Serial substitutions in an antibody Fv modelled against a DUF4440 domain-containing protein

The target is a DUF4440 domain-containing protein from Burkholderiaceae.

Target sequence: MNAVAERSPALVAPDAQTLSRLRDLDAAMLALPQTEIAIDHLIHGGMYARTAHVPADQLVSGALLHRATVLVISGDVTVFTGTDAVRLTGFHILPGSAGRKQLFRTHTETHMTMVLRSDAQSVDEAEHEFTSEPELLMKSAGSVTITGEKA

Starting antibody Fv, with heavy chain (HC) and light chain (LC) each numbered sequentially from its first residue: VH: EVQLVESGGGVVQPGRSLRLSCAASGFTFSIYDMHWVRQAPGKGLEWVAVIWLNGSKKYYADSVKGRFTISRDNSKSTLYLQMNNLRAEDTAVYYCAREDPLYWYNLNGSSLYFDYWGQGTLVTVSS VL: QSVLTQPPSVSAAPGQKVTISCSGSSSNIGSNGVSWYQQLPGTAPKLLIYDNDERPSGIPDRFSGSKSGTSATLGITGLQTGDEADYYCGTWDDSGDSVVFGGGTKLTVL

Folding the sequences together gives this model.
């Protein structure tokens, strides 16, 4: 009999009561001085990839994401899954459902890429596709690559 | 190295005031909720108050409501407790503790995560 | 009177197992995660268990927790003399918007 390892969690939309409580956390964190986070953007072949390079010892509470995403994580990070907090160490690829809320704490420098389907031709257009709260997105210096490759 | 160091305790008469401080270092203070917890000599732990990371919400134990005020200064990484109209039953060692708010949002209810505590400061209220 | 009820003391010999109970209500243990704290003589409390049964890094697996209904239990196996301490359960209470602790249990290792 083989032991079955716990699979990496799926990130799901929280229930409405939990989301309401998280809005209080959003407001609290927006009032604080913001850490600059490097964000790299790639638009290619009908996909948008957004990579955040997050320093250690950060708490990130961000936008509600309206689109399903694939999330690639490399680091030591505690992630809110929509139902609980789960600590992930190493390399993980997670499914993210539409309606999920970005919330995590980094213990080491952590790299996080979300990938989603997009027909956008600019970063601003892509951001408005996946959230109605673009003002909650981390903004900092990073690379932008738009290839023009079609899906 | 995470450190929390309380100060400001002492001996005071009933009806007087004291202000406690808790100096934090070794972590990003502004992204943690902060609590005061007290322990009367030979007694158990009694929660006193909490303040959210930006100071926007505060909750108090019934025993101290209207007399104590919790506050924080994130630019100085310092937590405070203003204690007014002190009573003999306020005599205790006062601890500050940090709480990771991420564990608050579990679907199965809020989970308290007090992972670091200070060493405490003694407040004695006596005639 | 503590909102959460613990036995005032328990004792056992080295190498044995003890359990420490914590009884509450639907507004606290019944609705929220239970944490447990160890307080060695003359020291600040230390987190042992959070969210009913989870151990923070560095806590050995001979410490365990569980919850059923409005009650929680801390288990300690392989007792050592260094385990002699006071143990507290704690949780959030929805009705009072407050943290509540048990009265504490003194563990003596004989």
């Amino acid at each position: 009999m083989n032991a079955v390892a716990e699979r990496s969690p799926a990130l799901v939309a929280p229930d409405a009561q939990t989301l309401s409580r998280l809005r209080d956390l959003d407001a609290a964190m927006l009032a604080l001085p913001q850490t600059e986070i490097a964000i790299d953007h790639l638009i290619h072949g009908g996909m948008y990839a957004r990579t955040a390079h997050v320093p250690a010892d950060q708490l990130v509470s961000g936008a509600l994401l309206h689109r399903a995403t694939v999330l690639v994580i490399s680091g030591d990070v505690t992630v809110f899954t929509g139902t609980d907090a789960v600590r992930l160490t190493g390399f993980h690829i997670l499914p993210g459902s539409a309606g999920r809320k970005q919330l995590f704490r980094t213990h080491t420098e952590t790299h996080m890429t979300m990938v989603l389907r997009s027909d956008a031709q600019s970063v601003d257009e892509a951001e408005h596709e996946f959230t109605s709260e673009p003002e909650l997105l981390m903004k900092s210096a990073g690379s932008v690559t738009i290839t023009g490759e079609k899906a | 190295e995470v450190q929390l160091v309380e100060s400001g305790g002492g001996v005071v008469q009933p009806g007087r005031s004291l202000r406690l401080s808790c100096a934090a270092s070794g972590f990003t203070f502004s992204i943690y909720d902060m609590h005061w917890v007290r322990q009367a000599p030979g007694k158990g732990l009694e929660w006193v108050a909490v303040i959210w990371l930006n100071g926007s919400k505060k909750y108090y134990a019934d025993s101290v409501k209207g007399r104590f005020t919790i506050s924080r200064d994130n630019s100085k990484s310092t937590l405070y407790l203003q204690m007014n109209n002190l009573r003999a039953e306020d005599t205790a060692v006062y601890y500050c503790a940090r709480e990771d708010p991420l564990y608050w949002y579990n679907l199965n209810g809020s989970s308290l995560y007090f992972d670091y505590w200070g060493q405490g400061t003694l407040v004695t209220v006596s005639s | 009177q503590s909102v959460l009820t613990q036995p005032p003391s328990v004792s056992a010999a080295p190498g044995q197992k003890v359990t420490i109970s914590c009884s509450g209500s639907s507004s606290n243990i019944g609705s929220n995660g239970v944490s447990w704290y160890q307080q060695l003589p003359g020291t600040a409390p230390k987190l042992l268990i959070y969210d009913n049964d989870e151990r923070p890094s560095g806590i050995p697996d001979r410490f365990s927790g569980s919850k059923s209904g409005t009650s929680a239990t801390l288990g300690i196996t392989g007792l050592q003399t260094g385990d002699e301490a006071d143990y507290y359960c704690g949780t959030w209470d929805d009705s009072g918007d407050s943290v509540v602790f048990g009265g504490g249990t003194k563990l003596t290792v004989l």

Structures and outcomes alike are computed, not measured: each verdict on binding is a prediction that rests on a scored model of the interface.

1. The first mutant combines T28R in CDR-H1 with S110P in CDR-H3 of HC. In the parent sequence, T28 hydrogen-bonds to target D57 through both its backbone and its side chain, and S110 hydrogen-bonds to target R21. The binding call for the pair is a predicted gain, and both substitutions are carried forward. R28 keeps the backbone hydrogen bond, adds one from its side chain to the backbone of D57, and lies against that residue; P110 has only marginal contact with R21. A positive side chain plausibly suits the surroundings of acidic D57, but the two changes are not separated here.

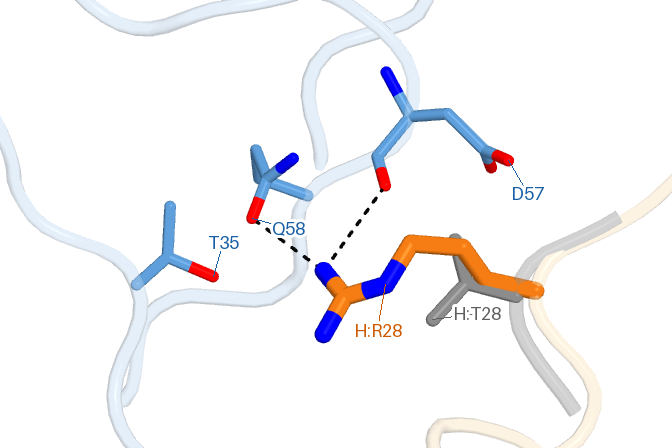
Close-up of HC T28R, with the old side chain in gray, the new one in orange and target residues T35, D57 and Q58 in blue. These views use one predicted model apiece and draw its polar contacts as dashes; only those that persist from model to model count as bonds in the text.

2. L102K changes a CDR-H3 residue of HC. L102 makes contact with target T78, L103, F104 and R105, a largely hydrophobic strand surface. The read on this mutant is a large predicted loss in affinity, and the substitution is dropped. The model gives no reliable placement for K102, so its contacts cannot be described. A likely reason is that a charged lysine replaces a hydrophobic side chain, close to the like-charged R105.

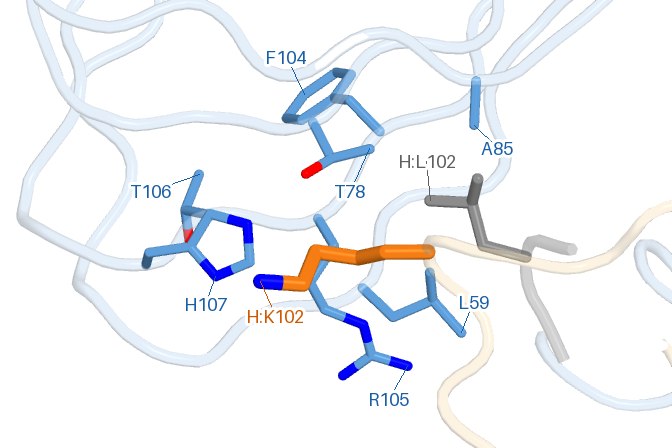
Close-up of HC L102K, laid onto the earlier design's pose, near target residues L59, T78, F104 and R105.

3. Y103S replaces an aromatic residue in CDR-H3 of HC. Y103 rests against target A85. One would expect the Y103S mutant, compared with the parent sequence, to bind the target far more weakly, so Y103 stays. S103 has no lasting contact with the target. Nearby, HC Y32 loses its hydrogen bond to target R105, while HC N54, P101 and Y105 gain contacts with D24, L59 and T18. These gains do not appear to compensate; serine is probably too small to replace the surface of the tyrosine ring.

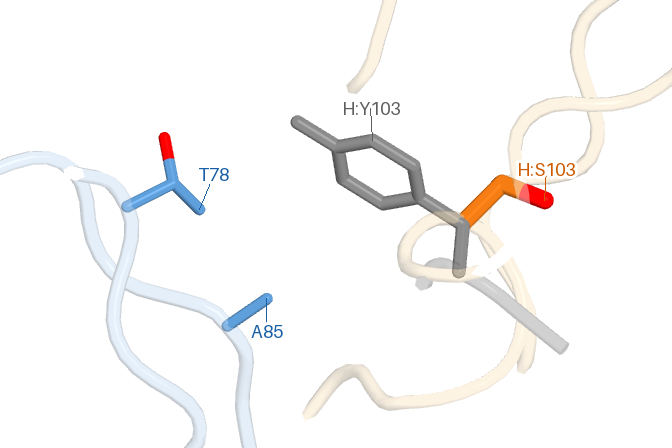
Close-up of HC Y103S with target residues T78 and A85.

4. P101E introduces an acid into CDR-H3 of HC. P101 sits at the edge of the interface, with only slight contact to target L59 and R105. Benchmarked against the parent sequence, the P101E mutant ranks higher for predicted binding, and E101 is carried forward. Its own contacts remain slight, now to L25 and R105, and the hydrogen bond from HC Y32 to R105 is lost. A negative charge near the positive R105 may help, though the contacts give this only weak support.

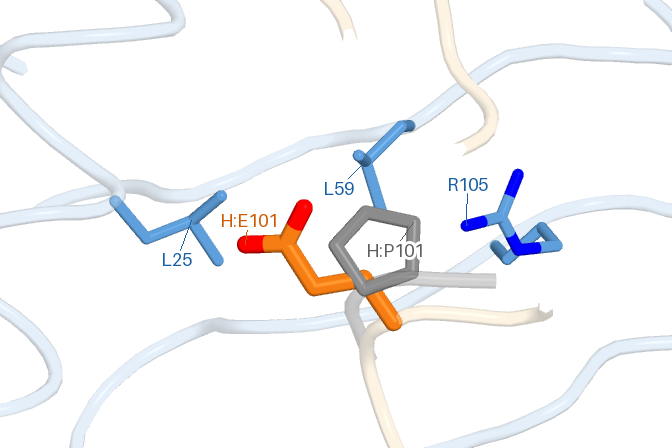
Close-up of HC P101E with target residues L25, L59 and R105.

5. This double mutant carries Y103S and L107P, both in CDR-H3 of HC. Y103 now touches target T78 and A85; L107 lies against T83 and shares a backbone-to-backbone hydrogen bond with it. The mutant shows far poorer predicted binding and is not retained. S103 again lacks a stable contact, and P107 still touches T83 but without the hydrogen bond. The binder also shifts: HC R28 moves from D57 to L32, and HC I31 from Q58 and L59 to L25 and A28. Loss of the tyrosine ring probably contributes, since Y103S alone is also unfavorable; the share due to L107P is unknown.

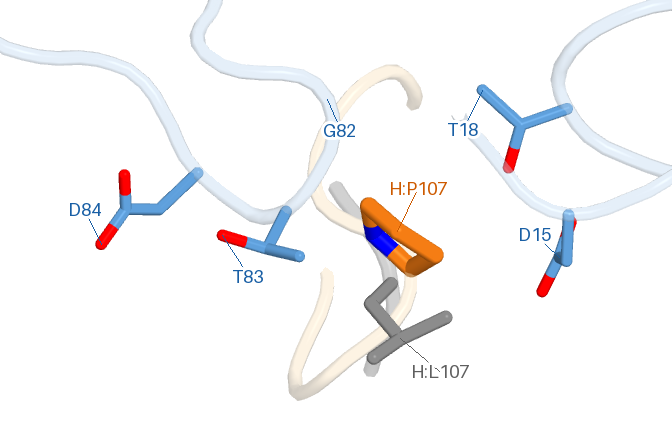
Close-up of HC L107P with target residues D15, T18, T83 and D84.

6. E99S removes an acid from CDR-H3 of HC. E99 has no stable contact with the target. The substitution is expected to raise affinity for the target, and S99 joins the parent sequence. S99 makes no stable contact either, and several contacts elsewhere disappear: HC W52 with D24, HC L53 with L32, and HC L102 with R105. The contacts therefore do not explain the predicted gain.

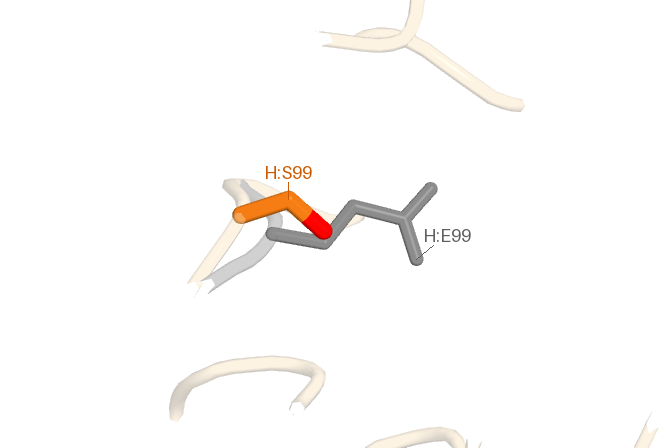
Close-up of HC E99S, where no target residue is close enough to be drawn.

7. L53Y enlarges a CDR-H2 residue of HC. In the current parent sequence, L53 sits against target A28. The binding call for L53Y against the target is a large predicted loss, and L53 is kept. The modelled position of Y53 is too uncertain to assign contacts. The bulkier aromatic side chain may simply not fit in the space that leucine fills.

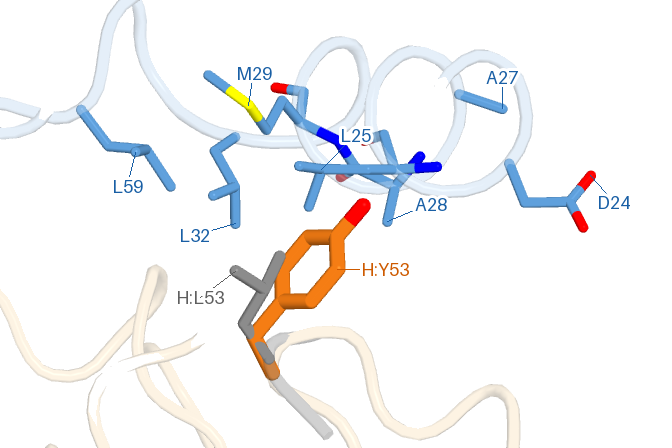
Close-up of HC L53Y, laid onto the earlier design's pose, near target residues L25, A28, M29 and L32.

8. Y32E puts an acid in CDR-H1 of HC, where Y32 lies against target R105. The read here is a large predicted loss in affinity; the parent sequence does not change. E32 holds no stable contact, and the binder shifts. HC R28 gives up D57 for L32, while HC I31 leaves Q58 and gains L25 and A28. Glutamate could in principle attract R105, but opposite charge alone apparently does not replace the aromatic surface of tyrosine.

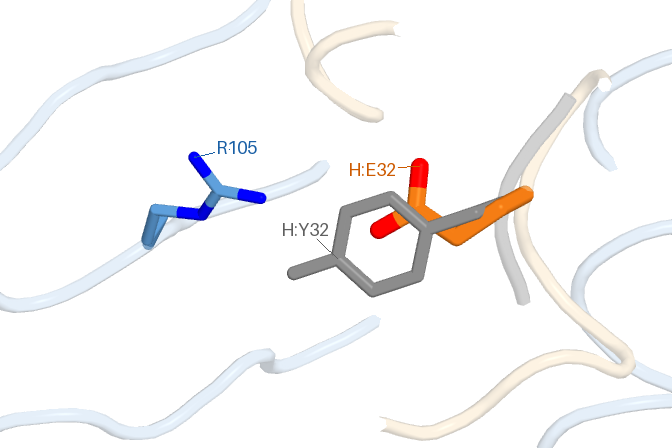
Close-up of HC Y32E, with the old binder laid onto the new pose, and target residue R105.

9. F27L and R28Y are made together in CDR-H1 of HC. F27 only grazes target D57, whereas the side chain of R28 hydrogen-bonds to T35 and to the backbone of D57 and also rests on D57. One would expect this double mutant, compared with the parent sequence, to bind the target far more weakly, and neither change is kept. L27 has no stable contact, and Y28 turns to L32 and P33. The binder shifts, with HC I31 losing Q58, L59 and its backbone hydrogen bond to R105 while gaining L25 and A28; HC D33 forms a salt bridge with R21. Loss of arginine's positive charge beside D57 is a plausible factor, but the pair is not separated.

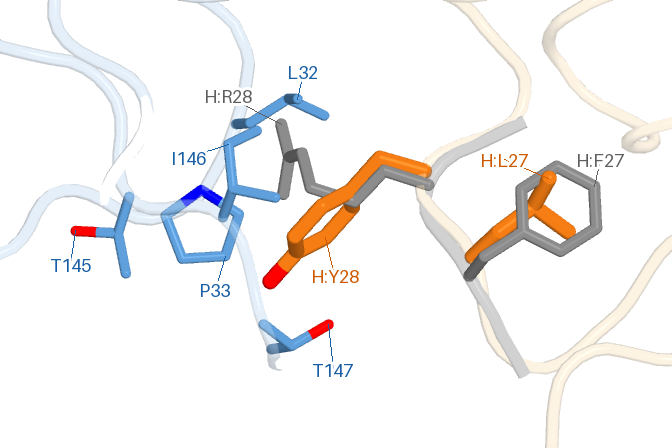
Close-up of HC R28Y and F27L, with the old binder laid onto the new pose, and target residues L32 and P33.

10. I31H in CDR-H1 is paired with N106D in CDR-H3, both in HC. I31 touches target Q58 and L59 and hydrogen-bonds to R105 through its backbone; N106 lies against D84, and its side chain hydrogen-bonds to the backbone of A85. Benchmarked against the parent sequence, the double mutant ranks far lower for predicted binding and is set aside. H31 keeps only L59, D106 has slight contact with R21 and T83, and HC L102 gains F80. Repulsion between D106 and the like-charged D84 may contribute, though the individual effects remain unresolved.

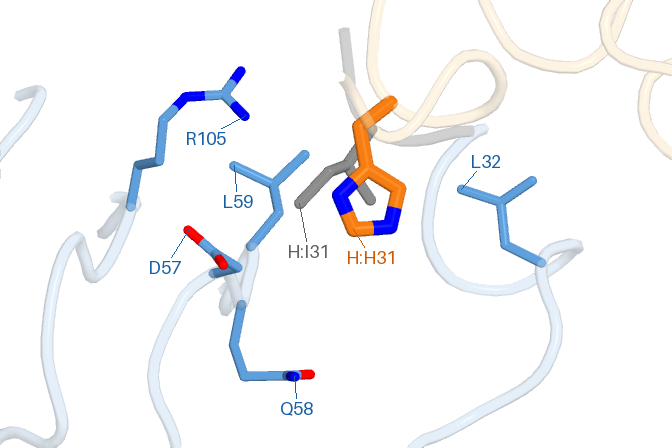
Close-up of HC I31H with target residues D57, Q58, L59 and R105.

11. L53I exchanges one aliphatic side chain for another in CDR-H2 of HC, where L53 meets target A28. The L53I mutant shows essentially unchanged predicted binding, and the parent sequence keeps leucine. I53 touches M29 in place of A28. The similar size and hydrophobicity of the two residues probably account for the small effect.

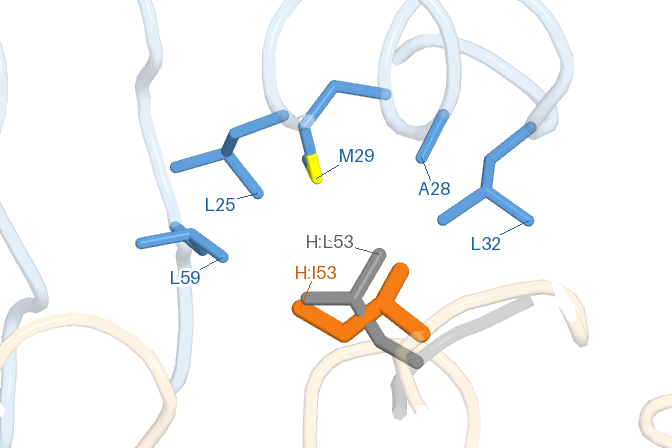
Close-up of HC L53I with target residues L25, A28, M29 and L32.

12. Y103I places a branched aliphatic residue in CDR-H3 of HC, where Y103 covers target T78 and A85. The substitution is expected to lower affinity for the target by a large margin, and tyrosine remains. I103 makes no stable contact, and HC R28 loses its hydrogen bond to the backbone of D57. Hydrophobicity without the aromatic ring seems insufficient at this position.

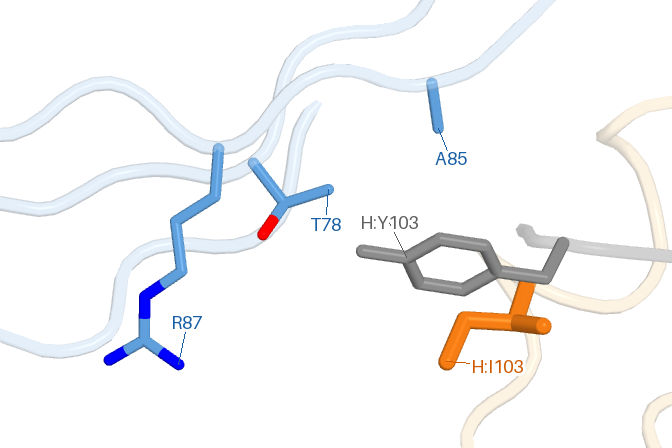
Close-up of HC Y103I with target residues T78, A85 and R87.

13. Y103Q tests a polar, non-aromatic side chain at the same HC position, again replacing the tyrosine contacts with target T78 and A85. The binding call is a large predicted loss, and the substitution is not carried forward. Q103 reaches no lasting contact with the target. A polar amide evidently does not stand in for the aromatic ring in the model.

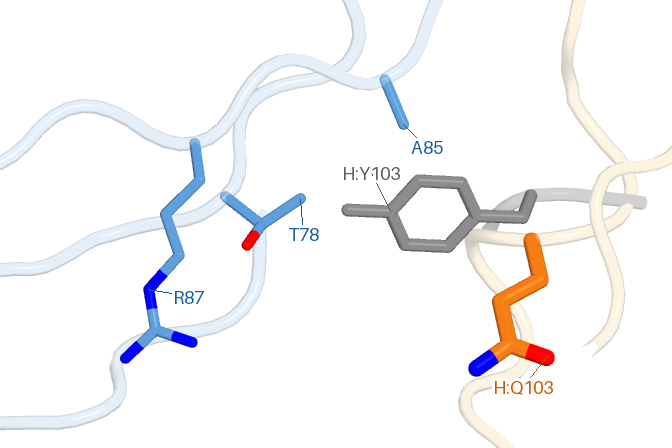
Close-up of HC Y103Q with target residues T78, A85 and R87.

14. D100L and L102V change two CDR-H3 residues of HC together. D100 forms a salt bridge with target R105 and rests against it; L102 touches L59, L103 and F104. The read on this pair is a large predicted loss in affinity, and both original residues stay. Neither new side chain has a dependable modelled position. Leucine cannot form the salt bridge to R105, which is a likely part of the loss, but the contribution of L102V cannot be told apart.

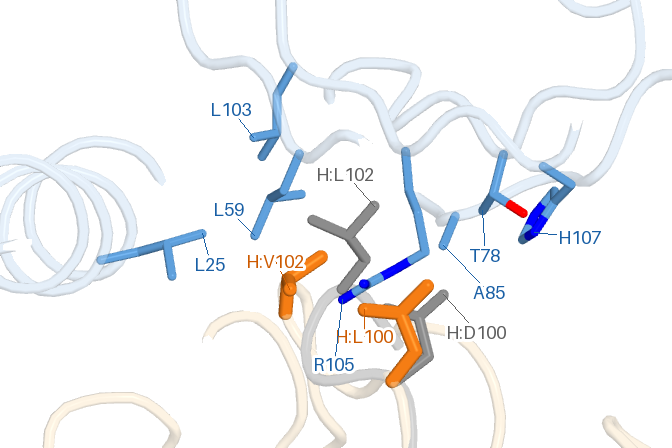
Close-up of HC L102V and D100L, laid onto the earlier design's pose, near target residues L59, L103 and R105.

15. R28T in CDR-H1 is combined with N106S in CDR-H3, both in HC. The R28 side chain hydrogen-bonds to target T35 and to the backbone of D57, which it also covers; N106 lies against D84 and hydrogen-bonds to the backbone of A85. One would expect the double mutant, compared with the parent sequence, to bind the target far more weakly, and it is not adopted. T28 retains only the hydrogen bond to the backbone of D57, and S106 has slight contact with R21, T83 and D84. Both new side chains are shorter, which may explain the lost contacts, but the two effects are not separated.

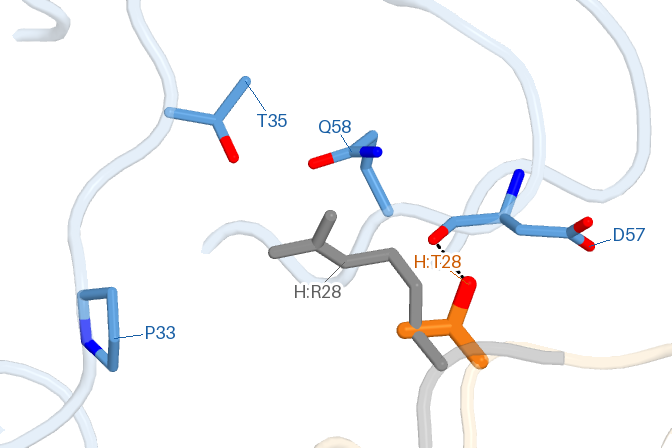
Close-up of HC R28T with target residues P33, T35, D57 and Q58.

The best design overall is therefore the mutant reached with E99S, which carries T28R, E99S, P101E and S110P in HC and an unchanged LC. Its predicted binding is far better than that of the starting Fv.

Final sequence: VH: EVQLVESGGGVVQPGRSLRLSCAASGFRFSIYDMHWVRQAPGKGLEWVAVIWLNGSKKYYADSVKGRFTISRDNSKSTLYLQMNNLRAEDTAVYYCARSDELYWYNLNGPSLYFDYWGQGTLVTVSS VL: QSVLTQPPSVSAAPGQKVTISCSGSSSNIGSNGVSWYQQLPGTAPKLLIYDNDERPSGIPDRFSGSKSGTSATLGITGLQTGDEADYYCGTWDDSGDSVVFGGGTKLTVL

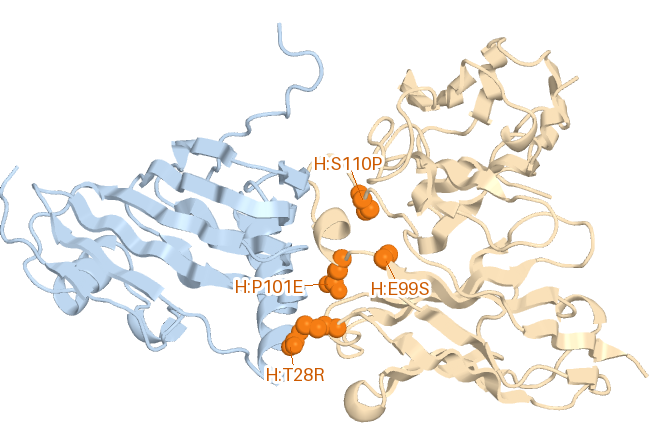
The whole final complex, with the target in pale blue, the binder in pale orange and the side chains that differ from the start as orange spheres.

The predictions favor a binder that meets this target mainly through CDR-H3 of HC, supported by CDR-H1 and CDR-H2. The clearest requirement is tyrosine at position 103, against target T78 and A85: serine, isoleucine and glutamine each fail there alone. Position 102 favors a hydrophobic side chain facing L59, L103 and F104, and lysine is to be avoided. Position 32 favors tyrosine against R105 over glutamate. Position 53 accepts leucine or isoleucine near A28 and M29, but not the bulkier tyrosine.

Other preferences are less certain, because the substitutions are tested in company. Arginine at 28 suits the region of T35 and D57, and asparagine at 106 suits D84 and the backbone of A85. Isoleucine at 31, aspartate at 100, paired with R105, and leucine at 107, beside T83, also appear worth keeping. Glutamate at 101 and serine at 99 are each favored on their own, although contacts support the first only weakly and the second not at all. In LC, E54 forms a salt bridge with target R7, but no substitution tests it.